# Fitting a minibinder to the charged and oily surface of RaiA

A surface that mixes charged side chains with exposed hydrophobic ones poses a chemical problem: a binder has to cover the oily parts without stripping water from charges it cannot pair. Our target, the bacterial stationary phase translation inhibitor and ribosome stability factor RaiA (YfiA), presents such a site. Every structure and binding outcome here is computed rather than measured.

The target sequence: MKVEITGNNIDITPGIRERIEGKFKKLEAKRNLDIIGRHASVTKRANGKHKVEAYATIAGGKVVASAEQEDLFGAIREMYQKLERQLDKLQHKGEARRATHAQAPGVEEPEVELEEE

The starting minibinder, 69 residues long: MSPALRRIIDAFDRAERRNIDDPLDELERLIREYGGPEAGRLVRLADANFDKWMRGDPRDFLEDLARQA

Modelled complex:
Amino acid sequence: MKVEITGNNIDITPGIRERIEGKFKKLEAKRNLDIIGRHASVTKRANGKHKVEAYATIAGGKVVASAEQEDLFGAIREMYQKLERQLDKLQHKGEARRATHAQAPGVEEPEVELEEE
Amino acid sequence: MSPALRRIIDAFDRAERRNIDDPLDELERLIREYGGPEAGRLVRLADANFDKWMRGDPRDFLEDLARQA
Repeated sequence: MKVEITGNNIDITPGIRERIEGKFKKLEAKRNLDIIGRHASVTKRANGKHKVEAYATIAGGKVVASAEQEDLFGAIREMYQKLERQLDKLQHKGEARRATHAQAPGVEEPEVELEEE
Repeated sequence: MSPALRRIIDAFDRAERRNIDDPLDELERLIREYGGPEAGRLVRLADANFDKWMRGDPRDFLEDLARQA
């Protein structure tokens, strides 16, 4: 597996590399997708927080996610969760219409969240 | 062992029996949920020892938490 990992104001140690690579492996395994390109950057900001950005390239497009938290473990986890949501959007855009056939969604959040950006 | 750490360990044991995908993510989540006043310190310990914990078993992670907490 090839992941391009860049550190800004922080050294990319073998443990950090392995953690990020593990996240990409998990994405591929859980999503039944061929990820063609994998990039990540880790930045330790002046305010002491860690920013983690990641890009995954698939045949149907590119997804980008970033997260910022005080601890690096948390930033990587949040970045991964966001990346999952971006991939869900790509994979399920064509499938979202199956739920509209003769059904009324009885949920309170989807309509409100459609108005919130 | 503190009560928060015991709750984290108990919750992790239950999660591990369910074949969790990523034990370290689960531990980090459980630390945030059950760590209370110690949560910030525990996650900073994980960051400070990132390579060590990434190479070890999840149980080594738990043992480090118990010693450092």

The site has basic residues (Arg19, Lys23, Lys26, Arg77), an acidic loop (Glu70, Asp71) and a hydrophobic patch (Ile16, Leu72, Phe73, Ile76). The binder meets it mainly with helices 2 and 3. Each step makes changes to the template, meaning the best binder so far.

## The charged contacts around helix 2

Is the variant with p.Asp21Trp and p.Asp25Gln a stronger binder? No, it is predicted to be weaker. In the template, Asp21 forms a salt bridge with target Lys30, and Asp25 pairs with target Arg19, Lys23 and Lys26. The variant cannot be placed reliably, but losing negative charge opposite this basic stretch is a plausible cost.

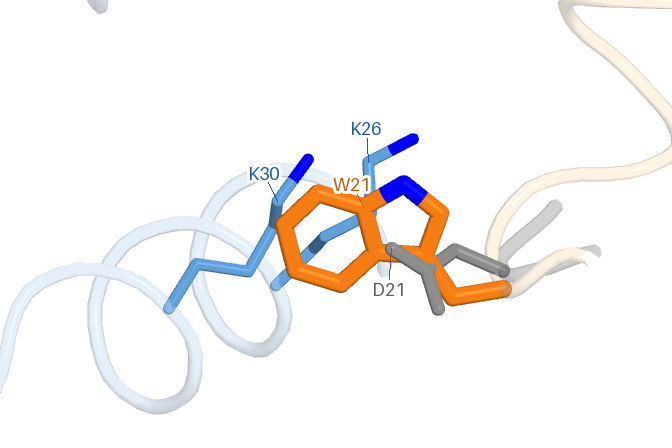
The p.Asp21Trp change overlaid on the template's pose, with the old side chain gray, the new one orange, and target Lys26 and Lys30 blue. Throughout, dashed lines are the polar contacts of just the one model drawn; only those that persist from model to model count as bonds in the text.

If p.Glu28Asn and p.Arg32Lys go into the binder, is the complex more or less stable? Less stable, by prediction. Binder Glu28 pairs with target Arg77, while Arg32 pairs with target Asp71 and hydrogen-bonds to Gln69. The new geometry is uncertain, though asparagine lacks the charge and lysine lacks arginine's broad hydrogen-bonding head.

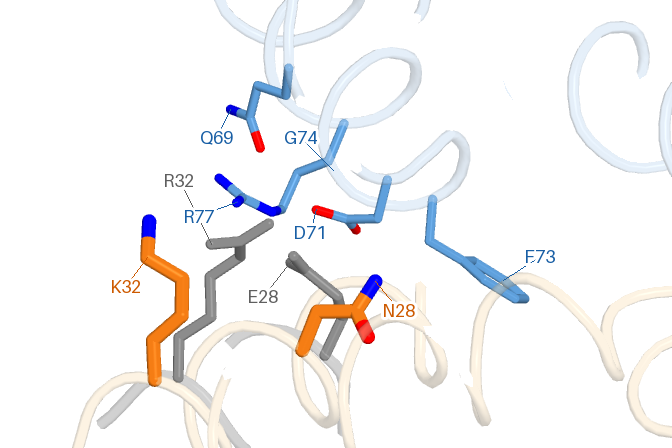
The p.Glu28Asn and p.Arg32Lys changes overlaid on the template's pose, near target Gln69, Asp71 and Arg77.

How would p.Asp25Thr, p.Glu28Ala and p.Asp47Ser change the interaction? They are expected to weaken it. The first two remove acids that pair with the target's basic residues, and the third shortens a side chain that hydrogen-bonds to the backbone of target Leu72. No dependable pose emerges, and any of these losses could contribute.

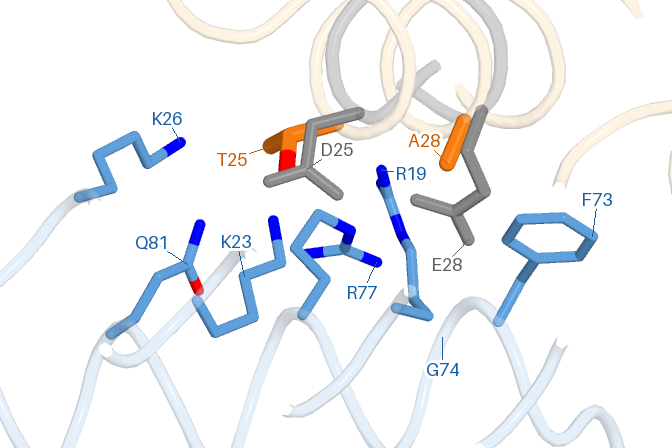
The p.Glu28Ala and p.Asp25Thr changes overlaid on the template's pose, near target Arg19, Lys23, Lys26 and Arg77.

Do p.Arg32Met and p.Asp47Met make a stronger binder? No, the prediction is a weaker one. Methionine can replace neither Arg32's salt bridge to target Asp71 nor Asp47's hydrogen bond to the target backbone. This region probably needs polar partners, although where the variant sits is unclear.

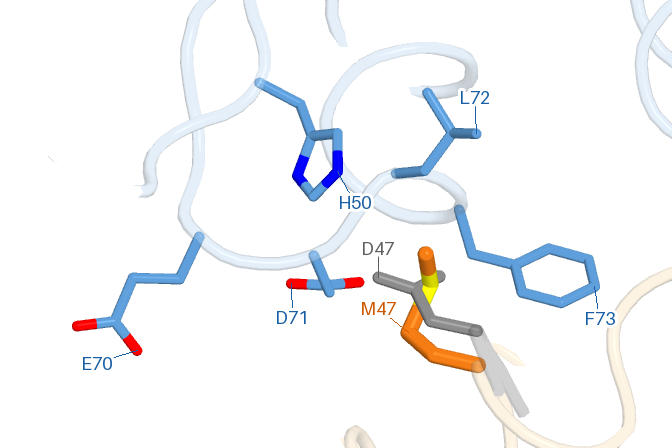
The p.Asp47Met change overlaid on the template's pose, beside target Glu70, Asp71 and Leu72.

With p.Glu28Ile and p.Leu42Met, is the complex more or less stable? More stable in the model, and both changes enter the template. Glu28 pairs with target Arg77 but also lies near the like charge of Asp71. Ile28 gives up the salt bridge and keeps contact with target Phe73, so relief from repulsion and a nonpolar neighbor for the ring may outweigh the loss. Binder residue 42 has no consistent target contact in either form, though it could act indirectly.

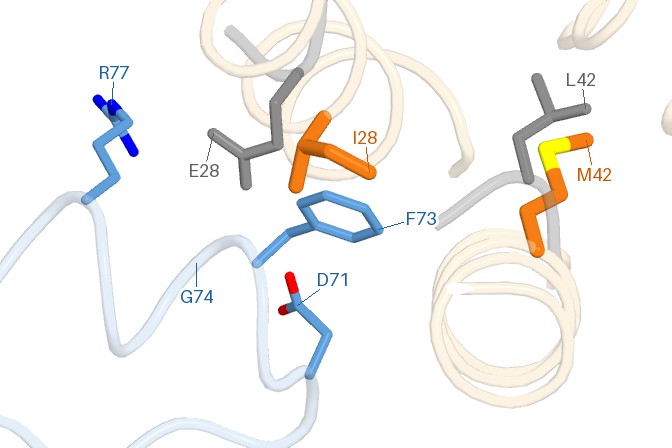
The p.Glu28Ile and p.Leu42Met changes, with target Asp71, Phe73 and Arg77.

## Helix 3 and the surface around target Phe73

What would p.Arg29Lys and p.Phe50Lys do to the interaction? They would weaken it greatly, according to the model. Binder Arg29 rests against target Arg77, and Phe50 nestles among target Gly15, Ile16, Arg19, Leu72, Phe73 and Ile76. The variant has no trustworthy placement, but a charge in that largely oily pocket is the likelier problem.

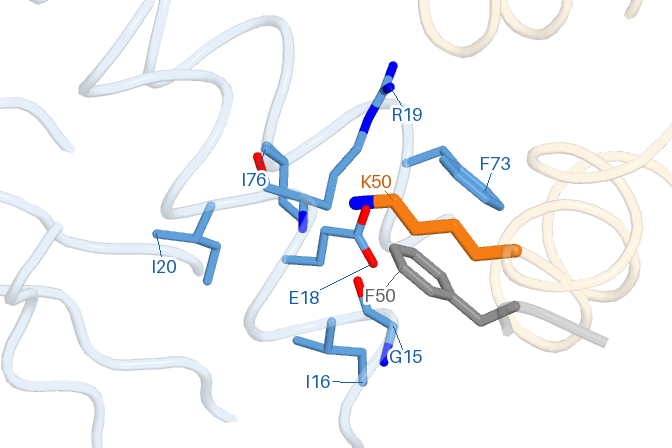
The p.Phe50Lys change overlaid on the template's pose, among target Ile16, Arg19, Phe73 and Ile76.

Is the variant with p.Phe50Pro alone a stronger binder? No, it is predicted to be far weaker. Proline removes the ring that fills the pocket, and it lacks the backbone NH that a helix normally uses for hydrogen bonding. Either could matter in this template, and the uncertain pose cannot separate them.

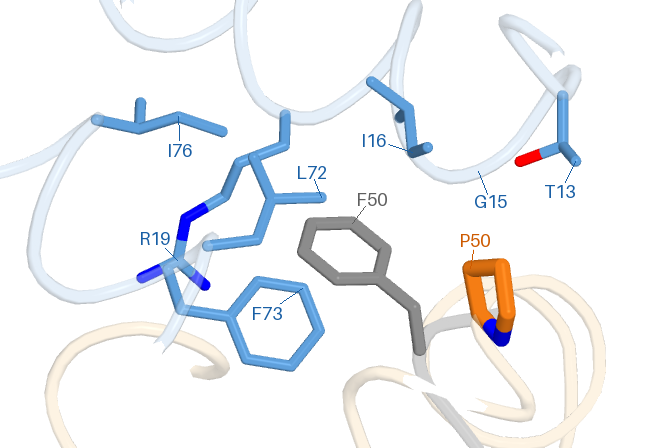
The p.Phe50Pro change, with target Ile16, Arg19, Leu72, Phe73 and Ile76.

If p.Val43Leu goes in, does the complex become more or less stable? More stable, as computed, so Leu43 joins the template. Both side chains lie against target Asp71. The longer leucine may fit more snugly, but the contacts themselves do not explain the gain.

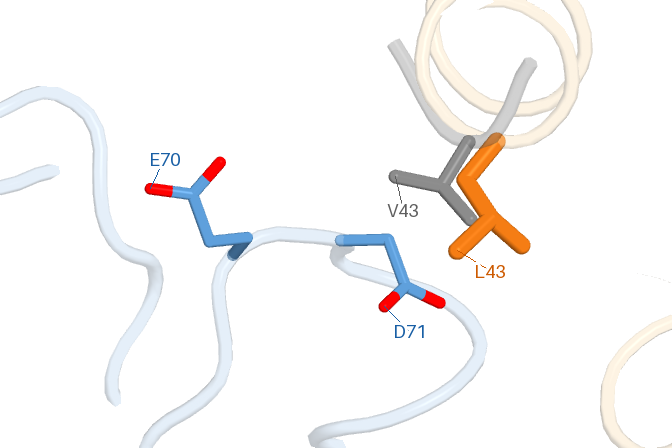
The p.Val43Leu change beside target Glu70 and Asp71.

How would p.Ile28Glu, p.Asp47Phe and p.Met54Ser affect binding? The model has them weakening it sharply. They restore an acid near target Asp71, remove Asp47's hydrogen bonds to the backbone of target Leu72 and Phe73, and shorten the methionine covering target Gly15, Glu18 and Arg19. All are plausible costs, with no reliable structure to confirm them.

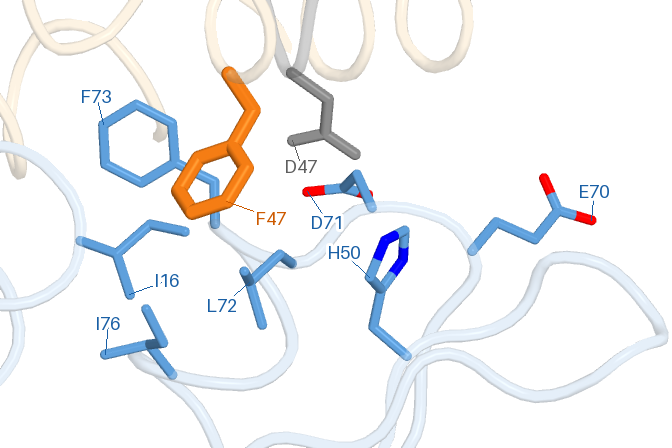
The p.Asp47Phe change, with target Asp71, Leu72 and Phe73.

Does pairing p.Ile28Asp with p.Met42Leu give a stronger binder? No, predicted binding is weaker. Asp28 still touches target Phe73 and gains a salt bridge to Arg77, but it brings negative charge back near Asp71. Binder Asp22 also loses its bridge to target Lys26, while residue 42 stays off the interface. This fits a preference for an uncharged, oily residue at 28, though 42 again changes alongside it.

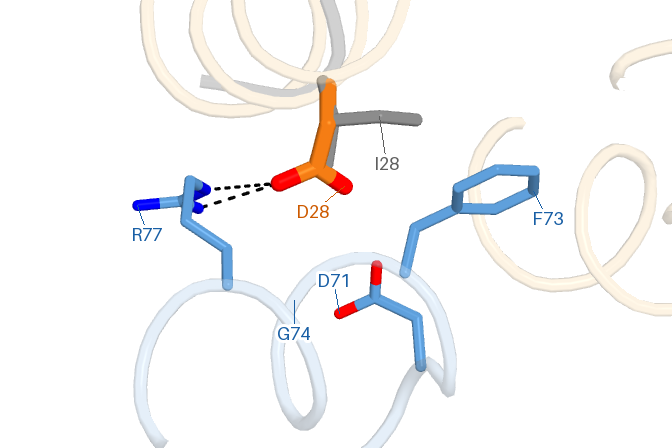
The p.Ile28Asp change, with target Asp71, Phe73 and Arg77.

Would p.Arg29Tyr, p.Phe50Val and p.Met54Phe leave the complex more or less stable? Much less stable, the calculation suggests. Tyr29 keeps the contact with target Arg77, but Val50 reaches only Phe73 in the target's pocket. Phe54 retains target Glu18 and Arg19, while both it and binder Asp51 lose their packing against Gly15. An underfilled pocket is a likely contributor.

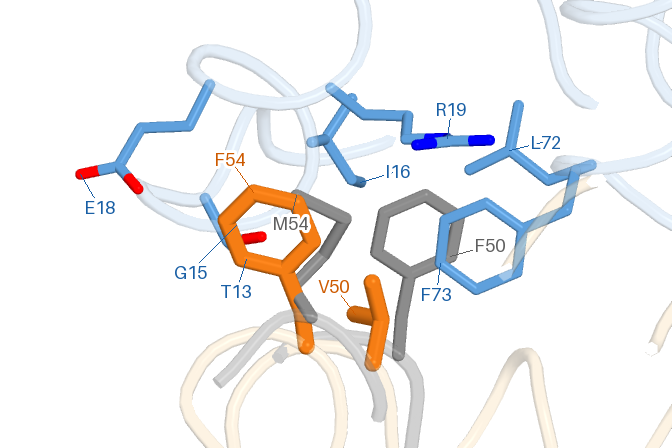
The p.Phe50Val and p.Met54Phe changes, with target Gly15, Glu18, Arg19 and Phe73.

How would the interaction respond to p.Ile28Glu, p.Leu43Arg and p.Asp47Ala? It is predicted to weaken a great deal. Arg43 could in principle pair with target Asp71, which Leu43 touches, but no convincing pose supports that. Meanwhile, Ala47 cannot make aspartate's hydrogen bonds to the target backbone, and Glu28 may revive the repulsion from Asp71.

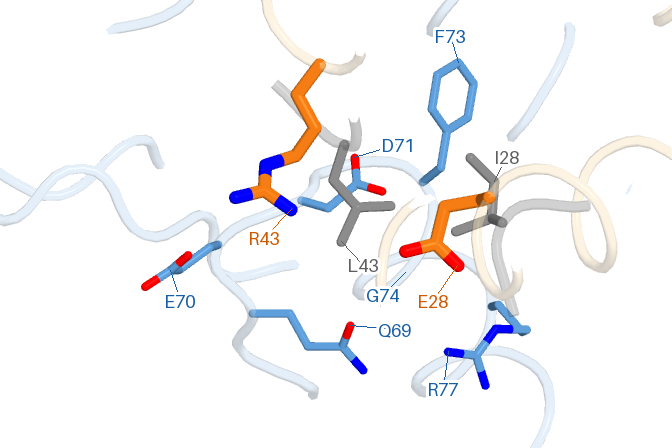
The p.Ile28Glu and p.Leu43Arg changes, with target Glu70, Asp71, Phe73 and Arg77.

## The acidic loop and the neighboring pocket

Is the variant with p.Glu16Ile, p.Asp47Asn and p.Phe61Met a stronger binder? Yes, far stronger by prediction, and all three changes carry forward. Asp47 bonds to the target backbone while sitting near the negative Asp71. Neutral Asn47 avoids that conflict and bonds to the backbone of target Glu70 and Leu72. Binder Arg44 gains a salt bridge to target Glu70, Met54 reaches target Phe73, and Arg29 no longer crowds the charge of target Arg77. Binder residues 16 and 61 make no regular target contact, so Asn47 is the natural explanation, though it is not tested alone.

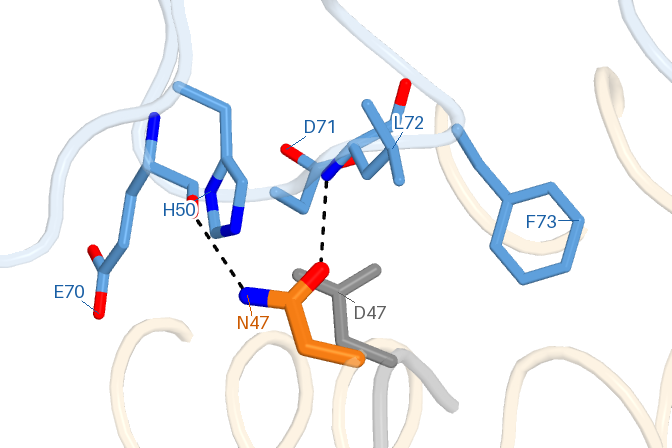
The p.Asp47Asn change beside target Glu70, Asp71, Leu72 and Phe73.

If the binder takes on p.Leu5Ala, p.Gly40Arg and p.Phe50Pro, is the complex more or less stable? Far less stable in the model. Pro50 touches only Leu72 and Phe73 of the target's pocket. Gly40 just grazes target Glu70, and neither Arg40 nor residue 5 holds a contact. Binder Asn47 and Met54 pick up new contacts, but the links from Arg44 and Asn47 to target Glu70 disappear, as does Leu43's contact with Asp71.

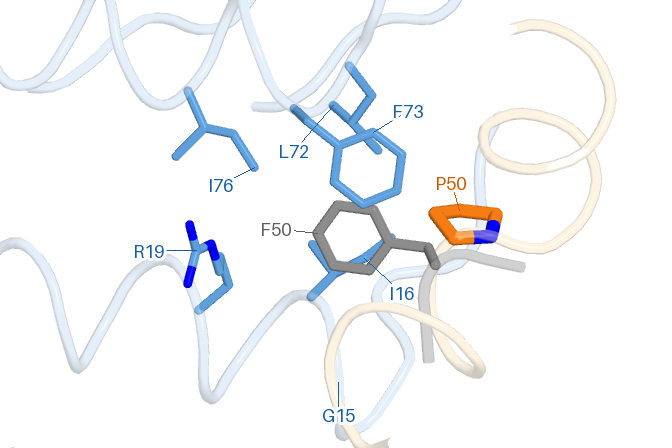
The p.Phe50Pro change, with target Gly15, Ile16, Leu72 and Phe73.

How would p.Phe50Pro, p.Trp53Tyr and p.Glu63Arg change the interaction? They likely wouldn't: predicted binding is about the same, and the template stays. Tyr53 lies against target Phe73 as tryptophan does, and binder residue 63 remains off the interface. Pro50 and its surroundings show the same contact gains and losses as in the previous step, so contacts cannot explain the different outcome. The cost of proline here seems to depend on the accompanying changes.

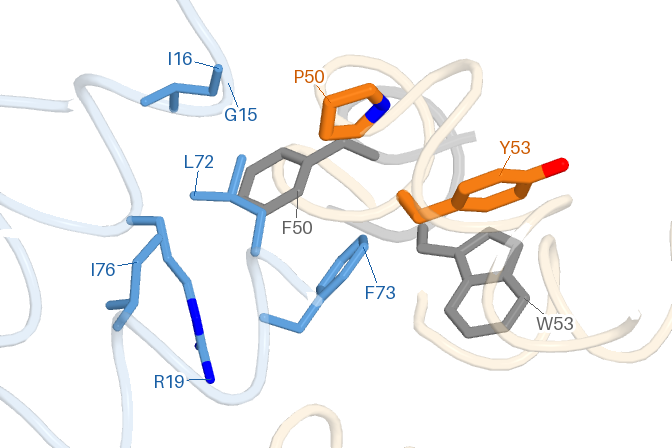
The p.Phe50Pro and p.Trp53Tyr changes, with target Arg19, Leu72 and Phe73.

## The supporting helices and the binding face

Does p.Gln68Arg make a stronger binder? No, it is computed to be weaker. Neither side chain at this helix 4 position keeps in touch with the target, so the interface offers no direct explanation.

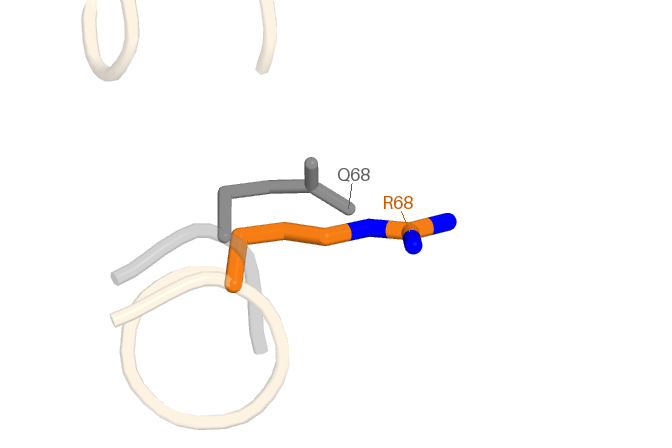
The p.Gln68Arg change, with no target residue close enough to draw.

With p.Phe12Leu, is the complex more or less stable? Much less stable, as modelled. This helix 1 position has no persistent target contact before or after, yet binder Asp51 loses its packing against target Gly15. Perhaps the larger ring supports the fold that positions helix 3.

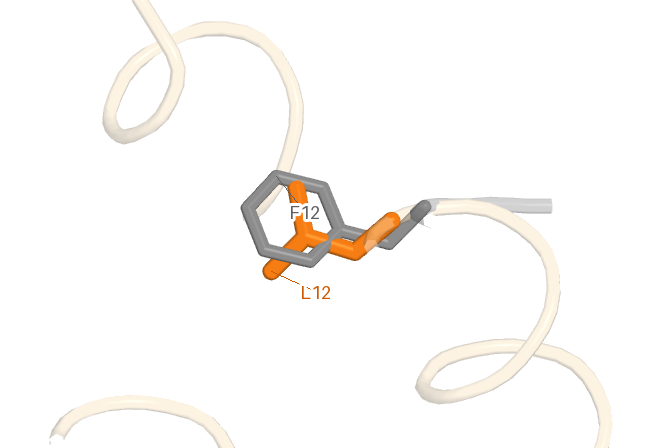
The p.Phe12Leu change, with no target residue within drawing range.

What would p.Leu24Asp, p.Ala46Ile and p.Asn47Tyr do to binding? They are expected to weaken it severely. Binder Leu24 and Ala46 both touch target Phe73, where a charge or extra bulk may fit poorly. Tyrosine is also unlikely to reproduce Asn47's short-range bonds to the target backbone. These remain inferences, since the variant's position is unresolved.

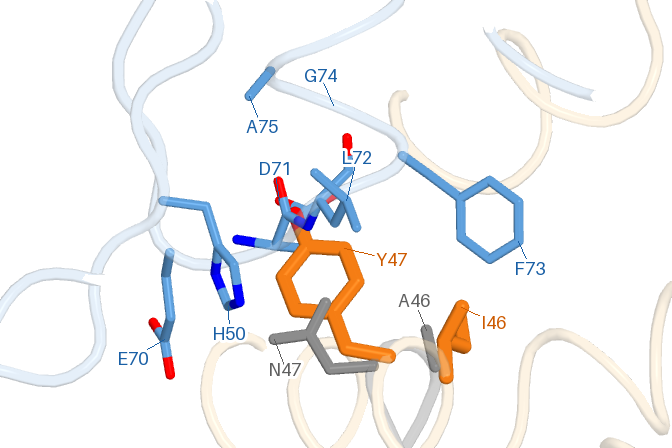
The p.Asn47Tyr and p.Ala46Ile changes overlaid on the template's pose, near target Glu70, Asp71, Leu72 and Phe73.

## What RaiA wants from a binder

The best design carries p.Glu16Ile, p.Glu28Ile, p.Leu42Met, p.Val43Leu, p.Asp47Asn and p.Phe61Met. It is predicted to bind far better than the start, with a confidently modelled interface.

Its sequence: MSPALRRIIDAFDRAIRRNIDDPLDELIRLIREYGGPEAGRMLRLANANFDKWMRGDPRDMLEDLARQA

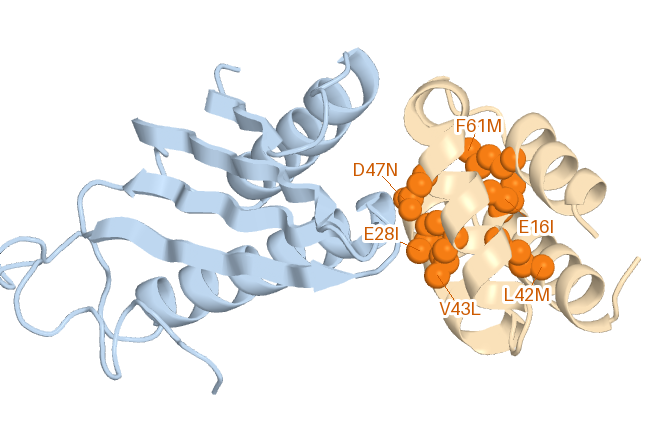
The final complex, with the target pale blue, the binder pale orange, and side chains that differ from the start as orange spheres.

The predictions favor a hydrophobic center. Binder Phe50 fills the pocket, while Leu24, Ile28, Ala46, Trp53 and Met54 gather around target Phe73. Variants with a smaller or charged residue at 50 usually fare far worse, although one proline combination holds level.

Around that center, they favor matched charges: binder Asp21, Asp22 and Asp25 opposite target Arg19, Lys23 and Lys26, and binder Arg32 and Arg44 opposite target Asp71 and Glu70. Close to target Asp71, the preferred set is uncharged, with isoleucine at 28, leucine at 43 and a compact, hydrogen-bonding asparagine at 47. Of these three, only Leu43's benefit is isolated.

The predictions argue against crowding target Asp71 with acids, stripping the acids that face the basic helix, or giving up the backbone hydrogen bonds made by binder residue 47. They also favor keeping binder Phe12 and Gln68, since a position need not touch RaiA to affect predicted binding.